The target was a DUF6984 family protein from Burkholderiaceae: MKFKLQGICMINDKWAVRDNEIELIRALLNHAFPGDDAFSIQVDQMEMMLSFNHDDTILKIGFGSSYQQFRNQVIRPKLSGSIEASGIDSDGGVVNVILWITDGEIKELEFLRPDSKPVQRQPRAGDLTDFQRAI

The starting design was a 67-residue minibinder: MREEIYRILREAIENFGFEEVVEILRKILEKYPDFTMEDFKEIVEKFEKEDFDTRIIRQALREVFRQ

The predicted pose of the binder on its target:
Amino acid sequence: MKFKLQGICMINDKWAVRDNEIELIRALLNHAFPGDDAFSIQVDQMEMMLSFNHDDTILKIGFGSSYQQFRNQVIRPKLSGSIEASGIDSDGGVVNVILWITDGEIKELEFLRPDSKPVQRQPRAGDLTDFQRAI
Amino acid sequence: MREEIYRILREAIENFGFEEVVEILRKILEKYPDFTMEDFKEIVEKFEKEDFDTRIIRQALREVFRQ
């Protein structure tokens, strides 16, 4: 449940970016944009995930303090949308893994079960199939 | 970016499922063909700040803009 105070959406949780999250984002980017240096820089600069929802399935990507020196090299106007793949939850159910991109910057990692059941576990990058893009 | 689109989508997220929201998004694009994924995402982020559940509209956006 989100804590809300007069139109301010409070962070539900935050954590140092996990190895599994890095691997998922790399797998998505390498499939959609193989060999892209600007996305490689961004992956290297990820430091935090910030969750604004109760079940931690929409995670905003937080960059380190030195990221700003790279930002002009990675911005690509109008390269905006999503890339995604299908993964597997601990109960064998399908979990879609979605990376949202705005102007060439990675913004959010999202997990979604098409069957509307709760996500129990982030999928592993090795299980990703059915790569698709809306970018 | 128009107030009309915000009002249409605000009603949609409370009242309709995925297939209907896809249809609504496509009708918006017929009327406003220059409205982009980024423009829609700004509206979605406003709904999230207002504590609306945006999962259906996020899914519909991916469907409408799929390559």
């Amino acid at each position: 449940m989100k804590f809300k105070l007069q139109g301010i959406c409070m962070i539900n949780d935050k954590w140092a970016v996990r190895d599994n999250e890095i691997e998922l984002i790399r797998a998505l980017l390498n499939h959609a944009f193989p060999g892209d240096d600007a996305f490689s820089i961004q992956v290297d600069q990820m430091e935090m995930m910030l969750s604004f929802n109760h079940d931690d399935t929409i995670l905003k990507i937080g960059f380190g303090s030195s990221y700003q020196q790279f930002r002009n090299q990675v911005i690509r106007p109008k390269l905006s949308g999503s890339i995604e793949a299908s993964g597997i939850d601990s109960d064998g159910g399908v979990v879609n893994v979605i990376l949202w991109i705005t102007d060439g910057e990675i913004k959010e990692l999202e997990f979604l079960r098409p069957d509307s059941k709760p996500v129990q576990r982030q999928p592993r990058a090795g299980d990703l199939t059915d790569f698709q893009r809306a970018i | 970016m128009r107030e009309e689109i915000y009002r249409i989508l605000r009603e949609a997220i409370e009242n309709f499922g995925f297939e209907e929201v896809v249809e609504i998004l496509r009708k918006i694009l017929e009327k406003y063909p220059d409205f982009t994924m980024e423009d829609f995402k700004e509206i979605v982020e406003k709904f999230e700040k207002e504590d609306f559940d945006t999962r259906i509209i996020r899914q519909a956006l991916r469907e409408v803009f799929r390559q």

All structures and binding changes described here were computed, and none was measured.

The first mutant carried R66K, which left the binder with weaker predicted binding than the starting design, the initial reference. In the binder's C-terminal loop, R66 had formed a salt bridge with target E84 while lying against target Q132 and hydrogen bonding to it. The mutant could not be placed reliably on the target. Lysine kept the charge, so the reach and hydrogen bonding of arginine's broad guanidinium group probably mattered.

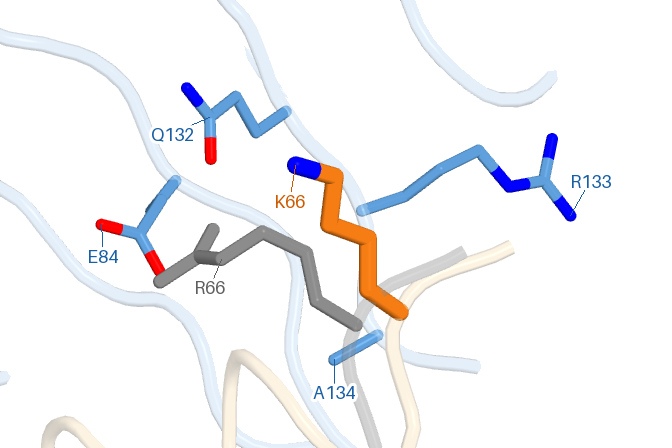
R66K, with the old side chain in gray, the new one in orange and target E84, Q132, R133 and A134 in blue. Each close-up shows one of several predicted models, with close polar atoms joined by dashes; some don't hold up in repeat predictions, and the text doesn't count them.

The predicted affinity of the K49T, R58H and R66I mutant came out behind the reference. On binder helix 4, R58 had rested against target I58 and W100 and formed salt bridges with target E108 and E110, whereas binder K49 only grazed target C9. Histidine is shorter and mostly uncharged, and isoleucine could not supply the polar contacts of R66. No dependable complex emerged, and the cost could not be divided among the replacements.

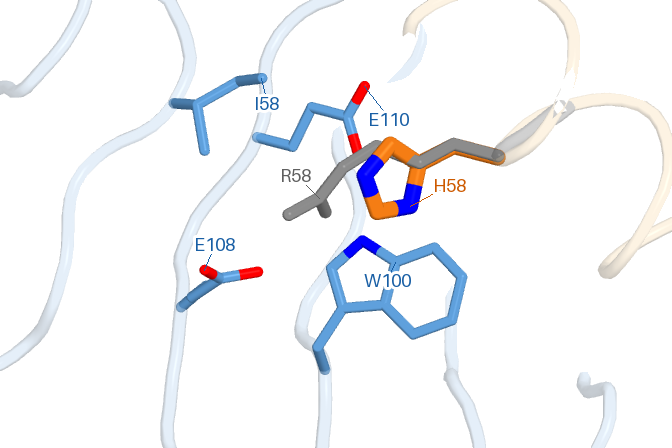
R58H laid onto the reference pose, beside target I58, W100, E108 and E110.

The E45K mutant showed poorer predicted binding. E45, on binder helix 3, had sat near the similarly charged target E108, so a positive side chain might have been expected to help. The mutant's position on the target was uncertain, and the old contacts did not explain the loss.

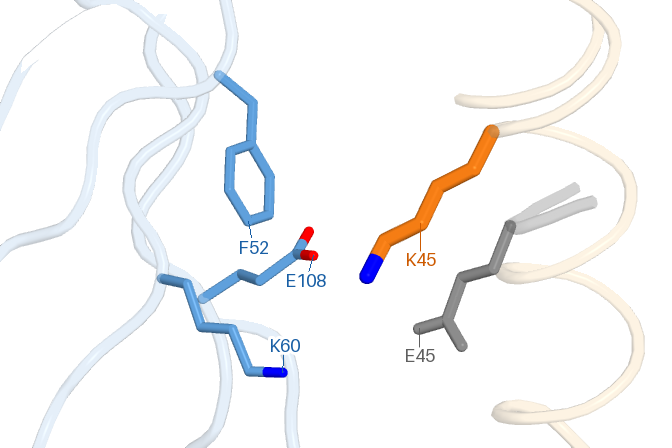
E45K near target F52, K60 and E108.

The mutant combining R55K and F65Y was predicted to bind the target worse. Both sites lay on binder helix 4, where R55 had formed a salt bridge with target D55 and F65 had just brushed target A134. Lysine may have served that salt bridge less well, but without a trustworthy bound structure or separate mutants, neither replacement could be blamed.

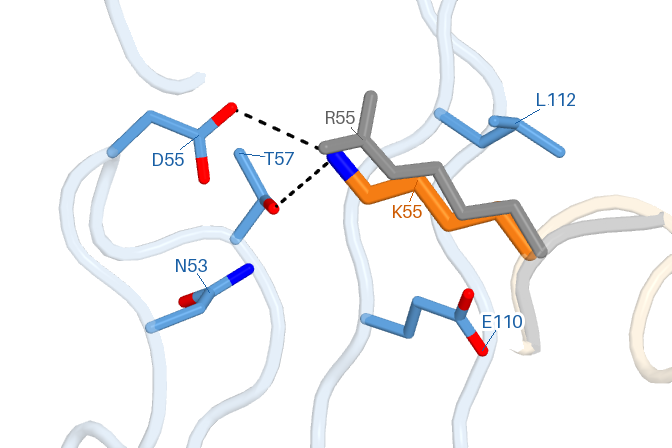
R55K among target N53, D55, T57, E110 and L112.

With M37Y, the binder's modelled hold on the target loosened, and the starting design remained the reference. M37, on helix 3, had nestled against target G81 and W100. The mutant had no well-defined binding position. Possibly tyrosine's hydroxyl was hard to accommodate against this largely nonpolar patch.

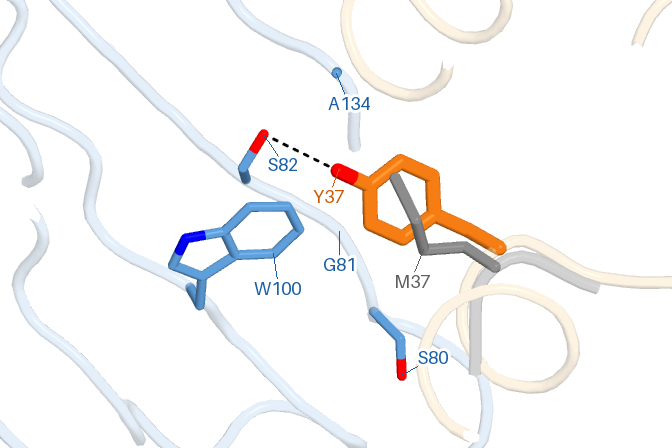
M37Y beside target S80, G81, S82 and W100.

Swapping in M37F, E38D and F65Y gave a far stronger predicted binder, which became the reference. F37 kept the contacts with target G81 and W100 and extended them to S80. Binder E38 had leaned on target T102, while the shorter D38 hydrogen bonded to target S80, still near the negative charge of target D103. Y65 settled more fully against target A134. The gain belonged to the set, although a ring without a hydroxyl plausibly suited position 37.

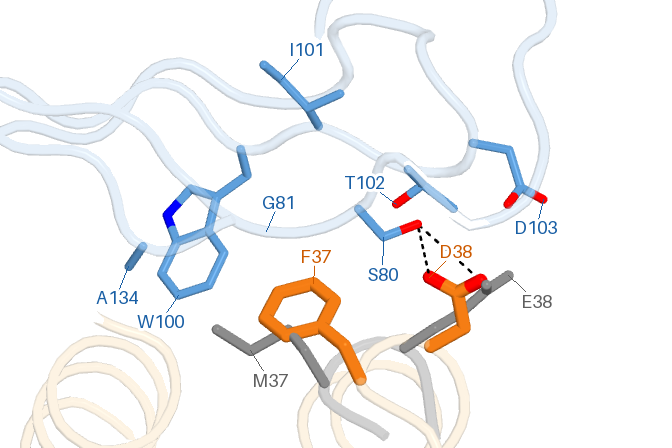
M37F and E38D with target S80, G81, W100, T102 and D103.

The computed affinity of the R62K mutant fell far behind this new reference. On binder helix 4, R62 had stretched across target S82, I98 and W100 and formed a salt bridge with target E84. The mutant yielded no reliable complex. Charge alone appeared insufficient, perhaps because lysine could not both cover that surface and reach the acid.

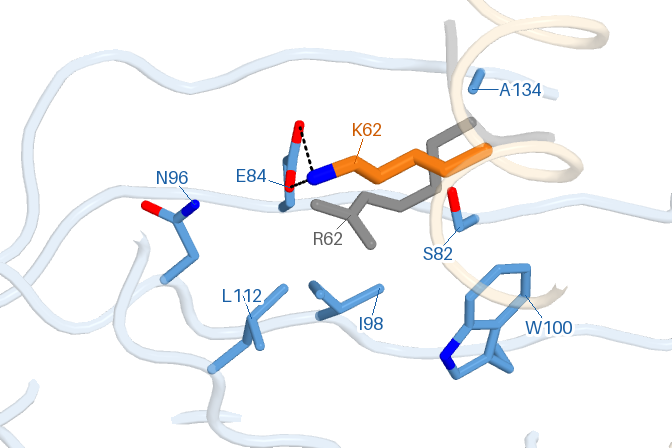
R62K with target S82, E84, I98 and W100.

The F37T and R66H mutant showed much poorer predicted binding. Threonine offered little to replace the phenyl ring against target S80, G81 and W100, and histidine was unlikely to maintain arginine's links to target E84 and Q132. Either loss could have been responsible, and the bound arrangement was left unresolved.

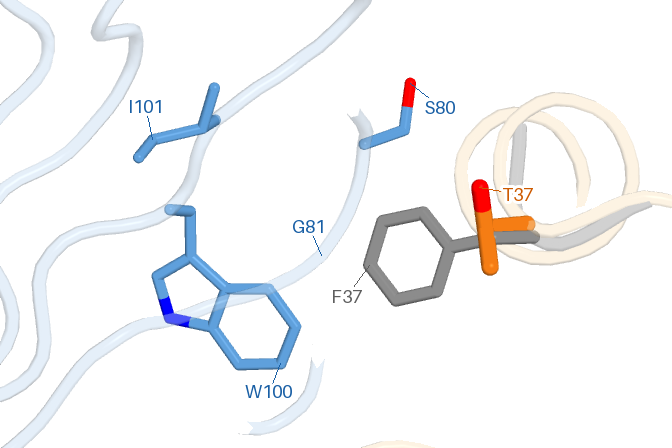
F37T laid onto the reference pose, beside target S80, G81, W100 and I101.

As for the E45L mutant, it was predicted to bind far worse. Leucine removed the negative charge near target E108 and made only glancing contact with that residue. Relieving an apparent repulsion had again brought no benefit, and these contacts did not account for so large a loss.

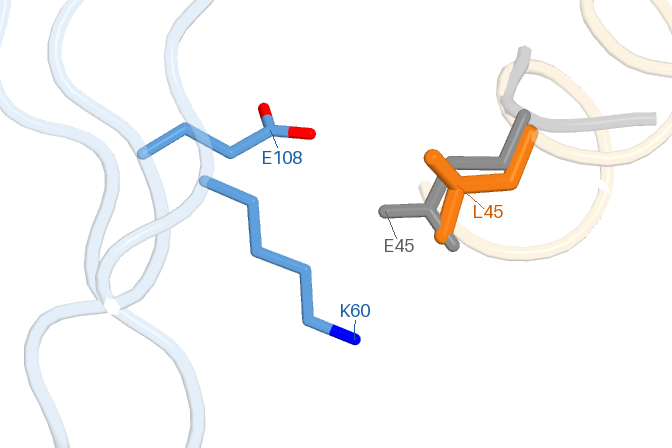
E45L near target K60 and E108.

With K49G and Y65F, the predicted hold on the target loosened. G49 gave up lysine's faint contact with target C9, while F65 still lay against target A134. Binder Q67 also shifted its packing from target R133 to I135. Glycine may have destabilized helix 3, or the tyrosine may have helped position the binder's tail, but the mutant did not separate these possibilities.

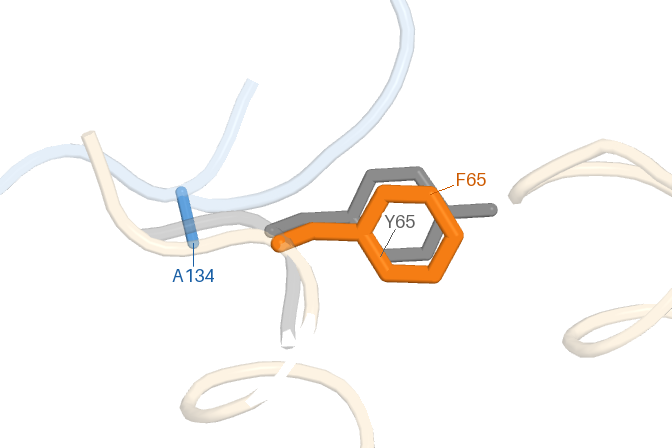
Y65F beside target A134.

Swapping in K41Y made the binder far stronger in the prediction, and the replacement was carried forward. On helix 3, K41 had touched target W100 and formed a salt bridge with target E108. Y41 lay against target W100, T102 and K107 and hydrogen bonded to target K60 and E108. A broad ring with a polar tip seemed to suit this mixed surface better than a flexible positive charge. Nearby, binder F37 gained contact with target T102, and binder D38 gained a hydrogen bond to the backbone of target D103. Binder E45 exchanged its proximity to target E108 for a salt bridge with target K60.

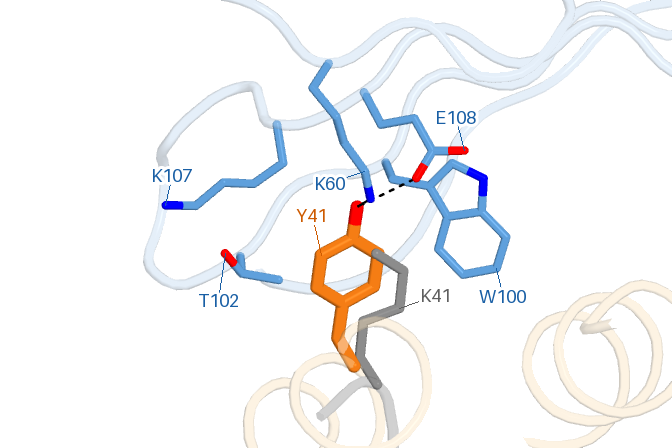
K41Y among target K60, W100, T102, K107 and E108.

Set against the reference that now held Y41, the predicted affinity of the D38N and Q67G mutant came out far behind. N38 kept the contacts with target S80 and T102 and hydrogen bonded to target D103 without the charge repulsion. At the binder's C-terminus, Q67 had rested on target R133 and hydrogen bonded to the backbones of R133 and I135, whereas G67 made no lasting contact. Release of the tail by a flexible glycine was the likelier cause, though it was not tested alone.

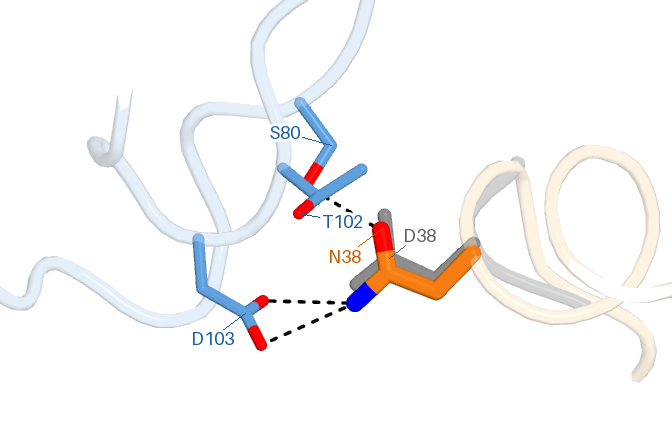
D38N with target S80, T102 and D103.

The R55K and Q67N mutant showed essentially unchanged predicted binding and was not adopted. In this reference, binder R55 touched target L112 and hydrogen bonded to target S116 and the backbone of target R113. K55 retained only the L112 contact. N67 lost its contacts with target R133 but kept the hydrogen bond to the backbone of target I135. The lost interactions therefore seemed dispensable in this combination.

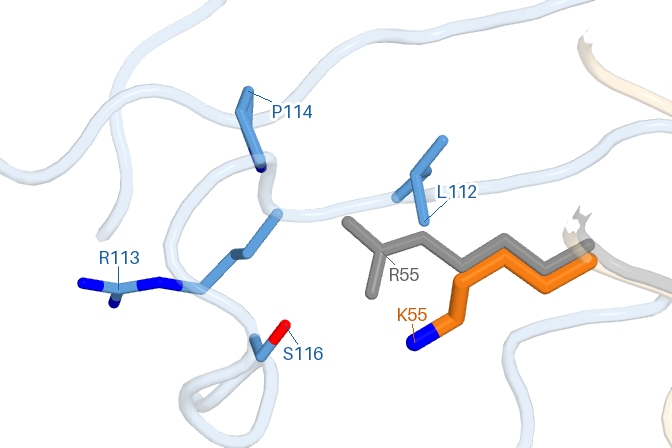
R55K near target L112, R113, P114 and S116.

The mutant carrying V44I and D53S was predicted to bind better and became the reference. Neither position 44 on helix 3 nor position 53 in the following loop made persistent contact with the target, before or after. Elsewhere, binder Y65 gained contact with target I135 and binder Q67 gained a hydrogen bond to target R133, while binder E45 lost its salt bridge with target K60. The benefit was presumably indirect, perhaps through helix packing or loop shape, and could not be assigned to either replacement.

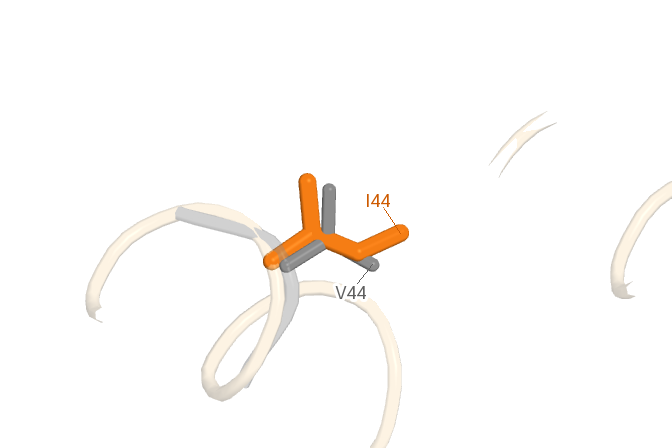
V44I, with no target residue close enough to be drawn.

With K49L and R58M, the computed hold on the target loosened greatly. Binder K49 had only skimmed target G7, I8 and C9. R58, despite the nearby positive charge of target K60, had lain across target I58 and W100 and paired with target E108 and E110. Methionine could offer length and a nonpolar surface but no salt bridge, making it the more plausible cause. The mutant had no convincing fit against which to check this.

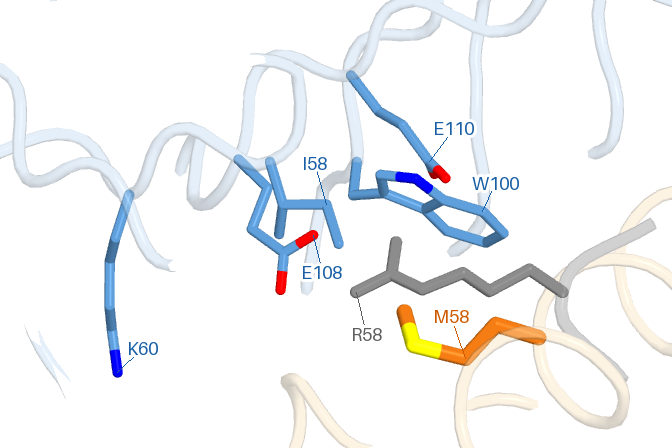
R58M among target I58, K60, W100, E108 and E110.

Swapping in E50K, D51E and R66A produced a far weaker predicted binder. Position 50 stayed out of steady contact. In the binder's loop, D51 had formed a salt bridge with target K4, but the longer E51 merely brushed target K4 and M10. A66 lost arginine's bonds to target E84 and Q132 and only grazed target R133 and A134. The recently gained contacts of binder Y65 and Q67 also disappeared. Losses in both the loop and the tail probably contributed.

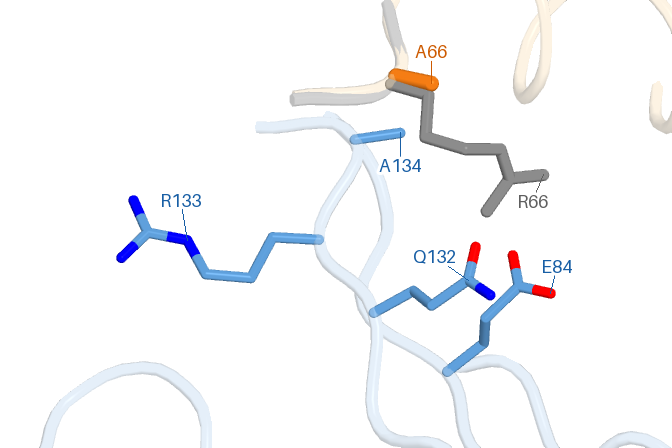
R66A with target E84, Q132, R133 and A134.

The modelled affinity of the R58V and Y65A mutant trailed far behind the reference. Valine was short and uncharged where arginine had reached target E108 and E110. Alanine removed the ring that had covered target A134 and I135, at a residue whose backbone had also hydrogen bonded to that of I135. Both replacements likely weakened the seating of helix 4, although no secure placement was obtained.

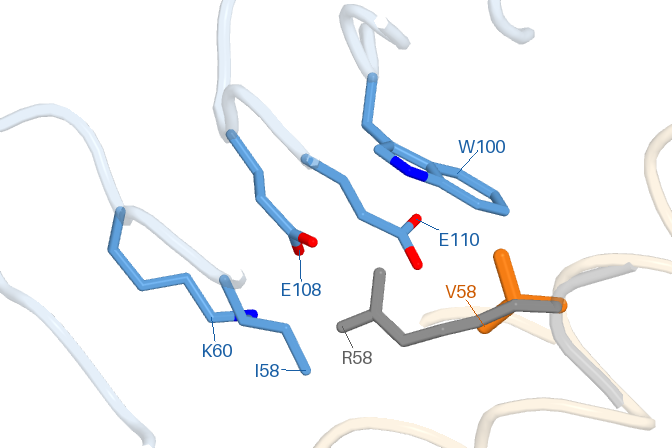
R58V laid onto the reference pose, beside target I58, K60, W100, E108 and E110.

The D51Q and R58D mutant showed much poorer predicted binding. Glutamine removed the charge that had paired with target K4, and aspartate put a negative charge where arginine had faced target E108 and E110. Repulsion was a reasonable inference, but the complex remained uncertain and neither replacement was isolated.

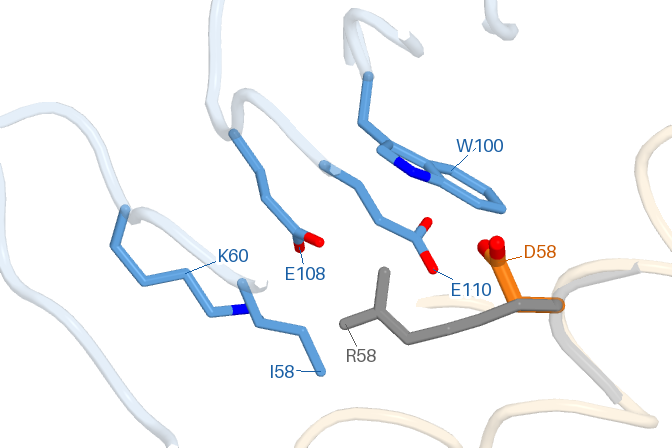
R58D laid onto the reference pose, beside target I58, K60, W100, E108 and E110.

The best design overall carried M37F, E38D, K41Y, V44I, D53S and F65Y. It was predicted to bind far better than the start, with a confidently modelled interface. Its sequence was: MREEIYRILREAIENFGFEEVVEILRKILEKYPDFTFDDFYEIIEKFEKEDFSTRIIRQALREVYRQ

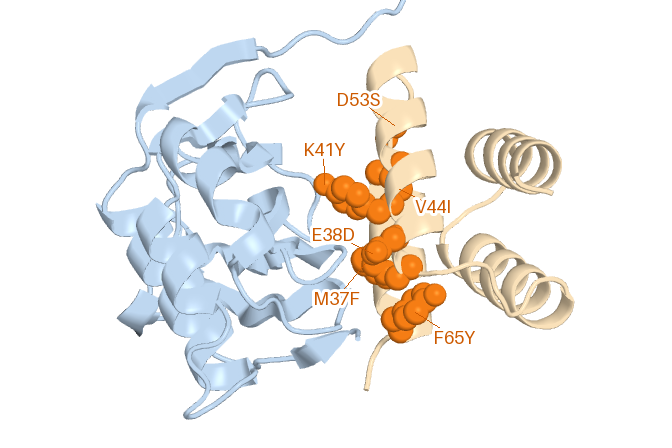
The final complex, with the target in pale blue, the binder in pale orange and the side chains that differ from the start as orange spheres.

Taken together, the predictions favored a binder that surrounded target W100 with aromatic rings from helix 3 and arginines from helix 4. Tyrosine at binder position 41 was the clearest single gain, combining packing with hydrogen bonds to target K60 and E108. Phenylalanine at 37, aspartate at 38 and tyrosine at 65 were favored as a group, as were I44 and S53 outside the contact surface. Arginine was preferred to lysine at 62 and 66, both facing target E84. Arginine also appeared important at 58, facing target E108 and E110, although it was never replaced alone. At the edges, binder D51 paired with target K4, and binder Y65 and Q67 held the backbone of the target's C-terminal segment.

The predictions disfavored tyrosine at binder position 37 and lysine or leucine in place of E45, even though that glutamate had looked poorly placed. On the less direct evidence of combined replacements, they also argued against small side chains at 37 and 65, glycine at 67, changes to D51, and any loss of the long, positively charged side chain at 58.